Antibody side chains against a bacterial S4 domain protein

How does an antibody hold a surface crowded with positive charge? This site on a bacterial RNA-binding S4 domain-containing protein mixes arginines and lysines with a few acidic and nonpolar residues. Covering a charged group strips away water, so a binder must repay that cost with well-placed partners while also fitting the nonpolar patches.

Target: MESTRVDRWLWAVRLTKTRSDAAAACKGGHVRVNDRPAKAATSVSPGDEVRARVGDKTKVVEVVRVIQKRVGAADAATCFIDRTPAPPPEAAIPVARRDRGAGRPTKRERRVLDKFRTGQL

Starting antibody Fv: VH: QVQLVQSGAEVKKPGSSVKVSCKASGYTFTDYSIHWVRQAPGQGLEWMGEIDLKADMLDYNQRFKGRVTITADESTSTAYMELSSLRSEDTAVYYCARADNYDRQVFDIWGQGTLVTVSS VL: DIVMTQTPLSLSVTPGQPASISCRSSQSLTLISGKSFVHWYLQKPGQSPQLLIYEASKRFSGVPDRFSGSGSGTDFTLKISRVEAEDVGVYYCMQNLQLPETFGQGTKLEIK

Predicted complex (target, then binder):
């Protein structure tokens, strides 16, 4: 089995609950394959990267195995490698509201245009 | 009562097309996929393809690709299978069947079948 | 395509006696979880097929407990512990792990 539709694959490996959730994610522009916008029928093959937002979570996975029917969680986990980046640090968000005025990283550690991290670690 | 009711028998000439209908009742049509399976006289079952309207999925058995078109109309809860360029070996009973689109994906309800006879 | 091979293709059974039908697949149909994508259907004379067993061993609603299924990997078996007259028909195994979905050739069960 060399390829299948990305919507079918997302459902088959349990990255969505239903087939229709997978299709809706594609129609809503929430799915990319190899960094290109994907339609529901876009093909995926082993080695492809799939980025999908389902609900409030975004997953980035590398396709390991193409399957066309939905499997249980243990089997699904063998079909991809989760490469989702860690969330950005909350350095710019003082949830206990970190004291203002703590020094920012040196210029060497921060690209000047990285301005939007307004805050620090 | 959950059921699938198919259109009546048809006699066709080689080279023509046939369109078989499958009307669903007793359940929410878009919660299940519709599959088409045929059976030549005295022979076994052969899967032709499926449609899932909610998921916007269509799958065809590659051996029929180019000759089979599967469609469905949610407003009438009716699925259709059209087979073109008919040959004598397409003489068969054509079944529709439903499958849930999340867990088991098995054919729990079948239509009564539609005999299509292709002869000169 | 996954080939499903049934044996025997025909059975003639005395009422009350057991029957056993084998289905062998060209590829494993059992995943790491132990779930098998093999299902059994019965087509009684003049009728549409009906589901008997799903996922190799689970009886569908309303199916008598004299029907049982077993197996894993590439080998699957349907058993009828005591054949009754109403069990006459053609039995098909079927896989839905890969597309196209495929059936075995069928096993015709008759009463002696």
């Amino acid at each position: 089995m060399e390829s299948t539709r990305v919507d079918r694959w997302l459902w088959a490996v349990r990255l969505t609950k239903t087939r229709s959730d997978a299709a809706a994610a594609c129609k809503g522009g929430h799915v990319r394959v190899n960094d290109r916008p994907a339609k529901a029928a876009t093909s995926v093959s082993p080695g492809d990267e799939v980025r999908a937002r389902v609900g409030d979570k975004t997953k980035v996975v590398e396709v390991v195995r193409v399957i066309q029917k939905r499997v249980g969680a243990a089997d699904a986990a063998t079909c991809f490698i989760d490469r989702t980046p860690a969330p950005p640090p909350e350095a710019a968000i003082p949830v206990a509201r970190r004291d203002r005025g703590a020094g920012r990283p040196t210029k060497r550690e921060r690209r000047v245009l990285d301005k939007f991290r307004t805050g620090q670690l | 009562q959950v059921q699938l009711v198919q259109s009546g028998a048809e006699v066709k000439k080689p080279g023509s097309s046939v369109k078989v209908s499958c009307k669903a009742s007793g359940y929410t049509f878009t919660d299940y996929s519709i599959h088409w399976v045929r059976q030549a006289p005295g022979q076994g079952l052969e899967w032709m393809g499926e449609i899932d309207l909610k998921a916007d999925m269509l799958d065809y058995n590659q051996r029929f690709k180019g000759r089979v078109t599967i469609t469905a109309d949610e407003s009438t809860s009716t699925a259709y299978m059209e087979l073109s360029s008919l040959r004598s070996e397409d003489t068969a009973v054509y079944y529709c069947a439903r499958a849930d689109n999340y867990d088991r994906q098995v054919f729990d309800i079948w239509g009564q079948g539609t005999l299509v006879t292709v002869s000169s | 395509d996954i080939v499903m091979t049934q044996t025997p293709l025909s059975l003639s059974v005395t009422p009350g006696q057991p029957a056993s039908i084998s289905c062998r697949s060209s590829q494993s149909l059992t995943l790491i979880s132990g779930k098998s994508f093999v299902h059994w259907y019965l087509q009684k004379p003049g009728q549409s097929p009906q589901l008997l067993i799903y996922e190799a061993s689970k009886r569908f609603s309303g199916v008598p407990d004299r029907f049982s299924g077993s197996g894993s990997g590439t080998d699957f078996t349907l058993k009828i512990s005591r054949v009754e007259a109403e069990d006459v028909g053609v039995y098909y195994c079927m896989q839905n792990l890969q597309l196209p979905e495929t059936f075995g050739q069928g096993t015709k069960l008759e009463i002696k």

All structures here are computed, and every statement about binding is a prediction drawn from a modeled interface rather than a measurement. Numbering runs sequentially along each chain and follows no antibody scheme. Antibody residues are marked heavy or light, and all others belong to the target. Each step modifies the parent, the best design so far.

1. The replacements are D to R at heavy position 52 and N to D at light position 96. This variant is predicted to bind worse. In the parent, heavy D52 of CDR-H2 forms a salt bridge with target R19, while light N96 of CDR-L3 only grazes K69. The variant cannot be placed reliably on the target. Repulsion between the new arginine and R19 is a plausible cause, but the two effects cannot be separated.

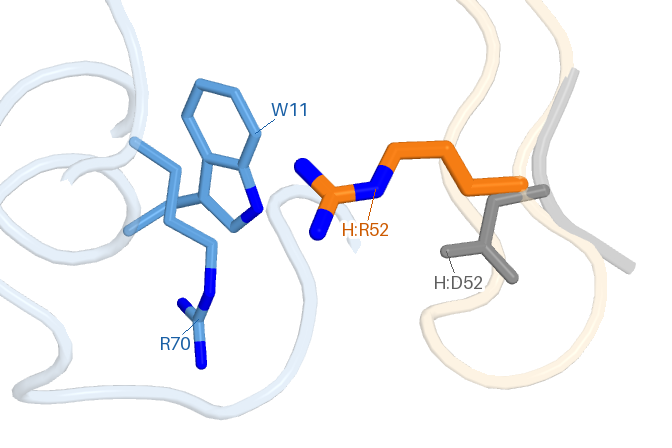
D to R at heavy position 52 is shown with target W11 and R70, the parent overlaid on the new pose, with the old side chain gray, the new one orange and target residues blue. Each close-up shows one of several predicted models, with close polar atoms joined by dashes; some don't hold up in repeat predictions, and the text doesn't count them.

2. With L to P at light position 31, the antibody is predicted to bind more weakly. This CDR-L1 leucine rests against target V71 and D75. Proline is shorter and restricts the backbone, so it may spoil both packing and loop shape, although the variant's structure is too uncertain to confirm this.

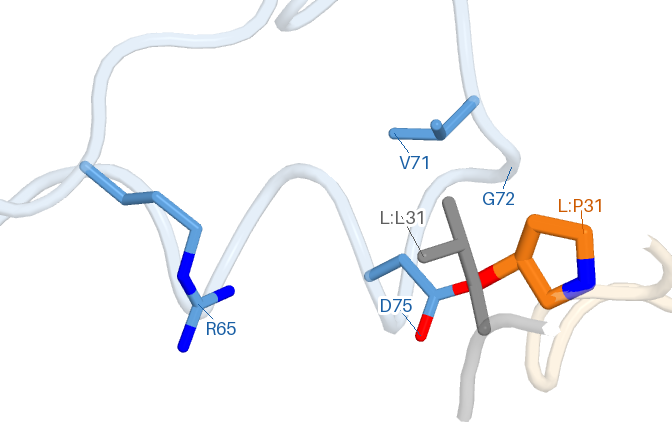
L to P at light position 31 appears with target R65, V71, G72 and D75.

3. Next comes F to D at light position 37, which is predicted to bind worse. The parent's ring, also in CDR-L1, covers target V71. No dependable pose emerges for the variant, but a small charged side chain is presumably a poor partner for valine.

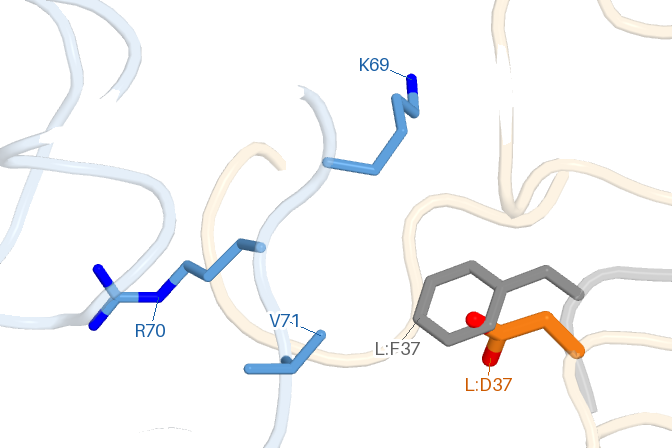
F to D at light position 37 is drawn with target K69, R70 and V71.

4. This step pairs E to D at heavy position 50 with N to E at light position 96, and the result is predicted to bind more weakly. Heavy E50 of CDR-H2 forms salt bridges with target R8 and R19. Aspartate keeps the charge but may lack the reach. The new contacts are uncertain, and the light replacement near K69 could also contribute.

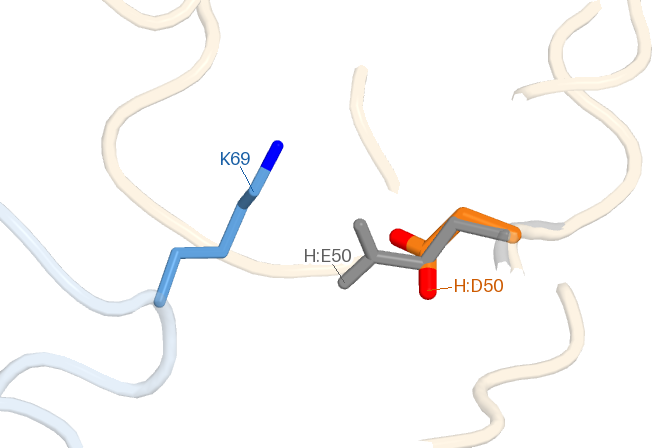
E to D at heavy position 50 is shown with target K69, the parent overlaid on the new pose.

5. A variant carrying F to M at light position 37 and L to Q at light position 99 is predicted to bind worse. It gives up the ring against target V71 and the CDR-L3 leucine against Q68. Lost packing may be responsible, but there is no trustworthy pose, and neither replacement is isolated. The starting design remains the parent.

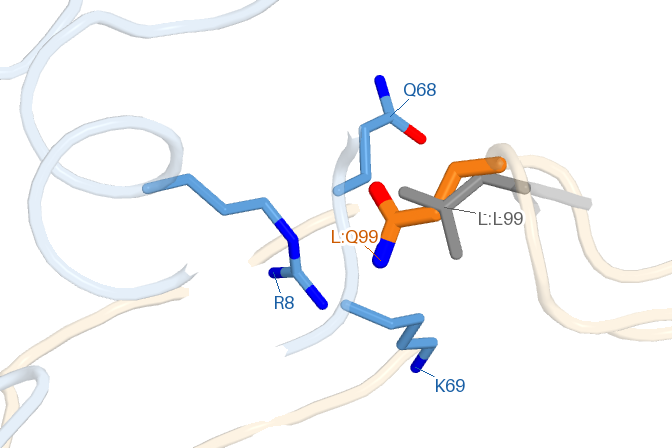
L to Q at light position 99 appears with target R8, Q68 and K69.

6. Now take L to N at light position 99. The antibody is predicted to bind far more tightly and becomes the parent. Asparagine keeps the backbone hydrogen bond to target Q68 but loses the leucine's packing. The gains lie elsewhere: the backbone of light S28 bonds to R65, light I32 meets A74, and light L97 settles against I67. This suggests that the smaller, polar residue lets the light loops seat more favorably.

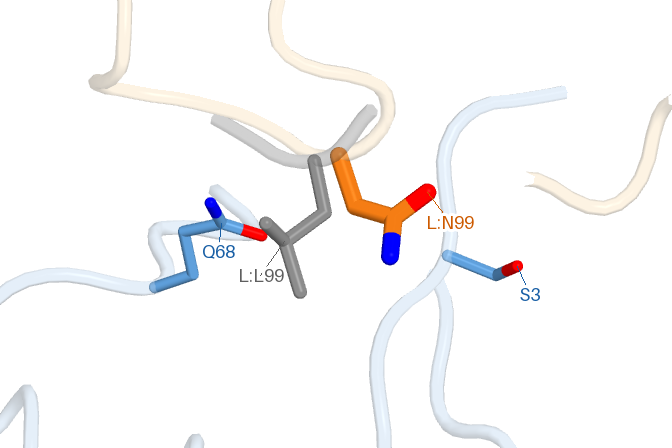
L to N at light position 99 is shown with target S3 and Q68, the parent overlaid on the new pose.

7. After L to E at heavy position 58, predicted binding is about the same, so the parent stands. Both residues bond to target R5 through the CDR-H2 backbone, which may explain why the added charge brings nothing. A backbone hydrogen bond to Q68 also passes from light N99 to light N96.

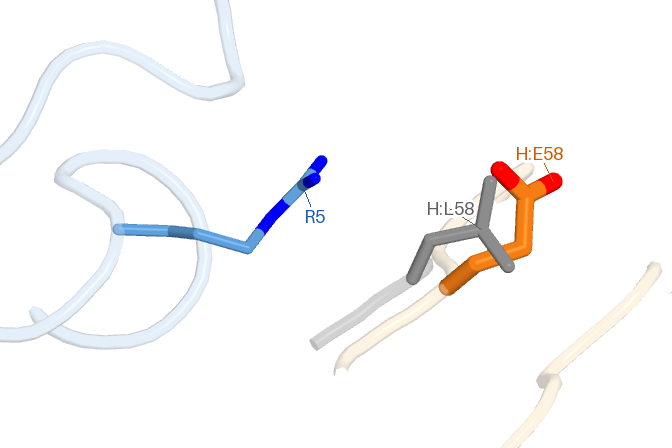
L to E at heavy position 58 is drawn with target R5.

8. The replacement N to L at heavy position 101 leaves predicted binding essentially unchanged and is not kept. In CDR-H3, asparagine only brushes target W11 and R19, whereas leucine packs against R19. Heavy Q105 gains a hydrogen bond to the R70 backbone, and light N96 again takes over the Q68 bond from light N99. Additional contacts evidently need not bring a net gain.

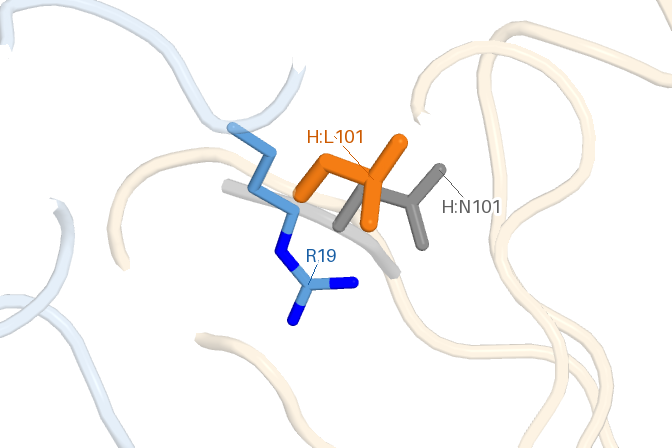
N to L at heavy position 101 appears with target R19.

9. With Q to Y at light position 98, the design is predicted to bind far better, making it the new parent. Glutamine hydrogen bonds to target E2 and the backbone of V66. Tyrosine instead lies across R65, V66 and I67, and burying a broad ring there probably pays more than polar bonds that compete with water. Heavy N101 also gains packing against W11 and R19 and a hydrogen bond to R19. Light S28 and light N99 lose their backbone bonds to R65 and Q68.

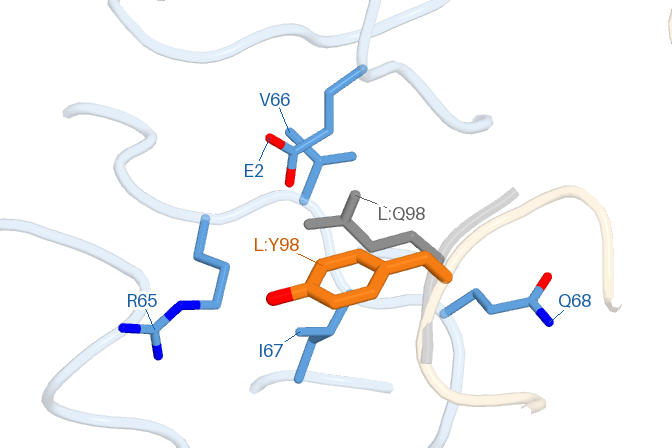
Q to Y at light position 98 is shown with target E2, R65, V66, I67 and Q68.

10. Changing M to D at heavy position 57 gives a variant predicted to bind far more weakly. This CDR-H2 methionine packs against target D7, R8 and R19. Aspartate still touches R19 and forms salt bridges with both arginines, but heavy E50 loses its bridge to R19, heavy D59 its bridge to R8, and heavy N101 its packing against W11. The extra acid seems to compete for partners already in use while sacrificing nonpolar contact.

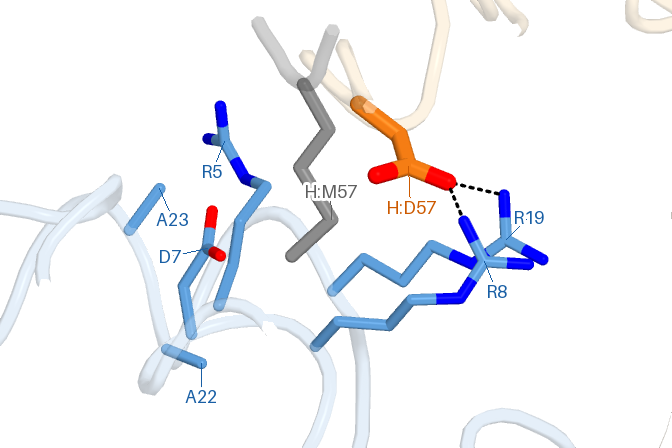
M to D at heavy position 57 is drawn with target R5, D7, R8, R19, A22 and A23.

11. Here E to D at heavy position 50 accompanies S to G at light position 33. The combination is predicted to bind much worse. The shorter acid holds target R8 but releases R19, and glycine keeps the backbone bond to D75 but lacks serine's side-chain bond. Heavy D56 also loses its salt bridge with K27, and heavy N101 its packing against W11 and R19. Either replacement, or both, could be responsible.

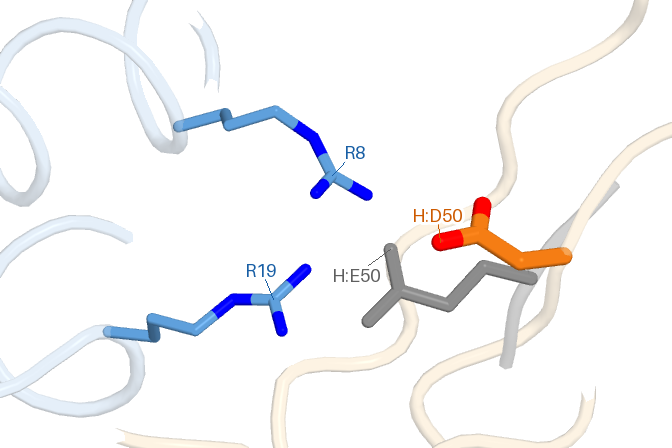
E to D at heavy position 50 appears with target R8 and R19.

12. Together, L to I at heavy position 58 and Y to F at light position 98 yield a design predicted to bind more tightly, and both are carried forward. Isoleucine preserves the backbone bond to target R5. Phenylalanine retains the packing against R65, V66 and I67 and adds E2. The tyrosine hydroxyl therefore looks dispensable, though the gain cannot be assigned to either replacement alone.

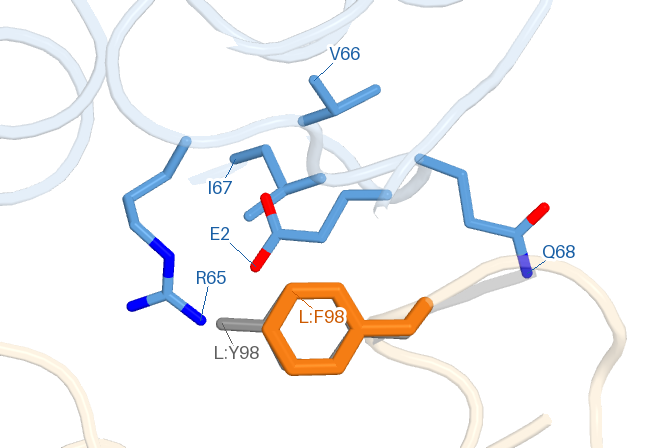
Y to F at light position 98 is shown with target E2, R65, V66, I67 and Q68.

13. With K to L at light position 35, the antibody is predicted to bind about as well, and the parent is retained. Lysine makes only glancing contact with target R70 and D75, and leucine with D75, so this CDR-L1 position seems peripheral. Target Q68 trades a hydrogen bond with light E101 for one with the backbone of light F98.

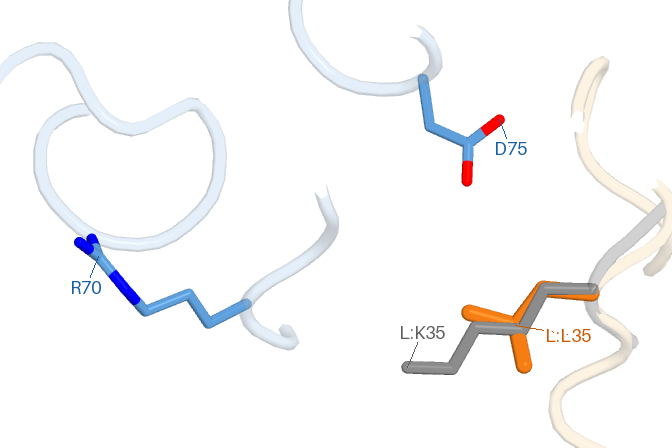
K to L at light position 35 is drawn with target R70 and D75.

14. This step combines I to N at light position 32 with F to R at light position 37. The variant is predicted to bind far worse. Isoleucine packs against target A74, D75 and T78 and makes a backbone bond to D75, whereas asparagine retains only the T78 contact. Arginine exchanges the ring's packing against K69 and V71 for a hydrogen bond to the R70 backbone. The antibody shifts, and heavy E50 leaves R8 and R19 for K69. Nonpolar contacts in CDR-L1 may thus help keep the heavy chain aligned.

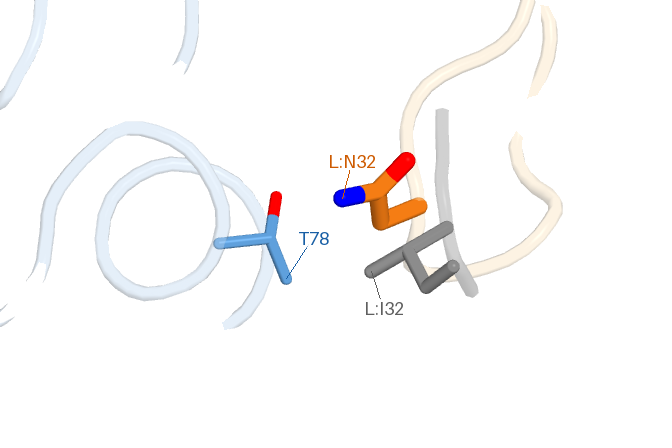
I to N at light position 32 is shown with target T78, the parent overlaid on the new pose.

The best design of the series comes from step 12 and is predicted to bind far more tightly than the start, with a confidently modeled interface. It carries L to I at heavy position 58, Q to F at light position 98 and L to N at light position 99.

Final antibody Fv: VH: QVQLVQSGAEVKKPGSSVKVSCKASGYTFTDYSIHWVRQAPGQGLEWMGEIDLKADMIDYNQRFKGRVTITADESTSTAYMELSSLRSEDTAVYYCARADNYDRQVFDIWGQGTLVTVSS VL: DIVMTQTPLSLSVTPGQPASISCRSSQSLTLISGKSFVHWYLQKPGQSPQLLIYEASKRFSGVPDRFSGSGSGTDFTLKISRVEAEDVGVYYCMQNLFNPETFGQGTKLEIK

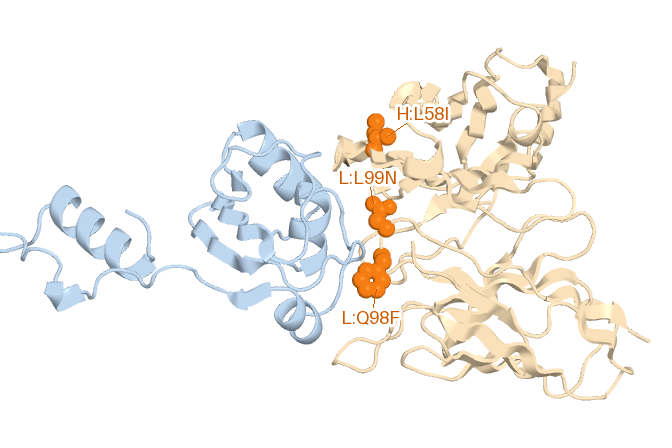
The whole final complex shows the target in pale blue and the antibody in pale orange, with side chains that differ from the start as orange spheres.

On the heavy chain, the predictions favor precisely placed acids: E50, D52 and D59 around the target's R8 and R19, and heavy D56 opposite K27. Among them, heavy position 57 is better served by methionine than by another acid. Heavy N101 and heavy Y102 cover W11, while heavy position 58 binds through its backbone and tolerates different side chains.

On the light chain, they favor an aromatic ring at position 98 against target R65, V66 and I67, and asparagine over leucine at 99. Bulky nonpolar residues at light 31, 32 and 37 suit the patch around V71, A74 and T78, with light S33 bonding to D75 and light E101 pairing with K69. Avoid proline at light 31 and charge at light 37. With less certainty, since these replacements come only in pairs, also avoid shortening heavy E50, reversing the charge of heavy D52, making light 32 polar or removing the hydroxyl of light S33.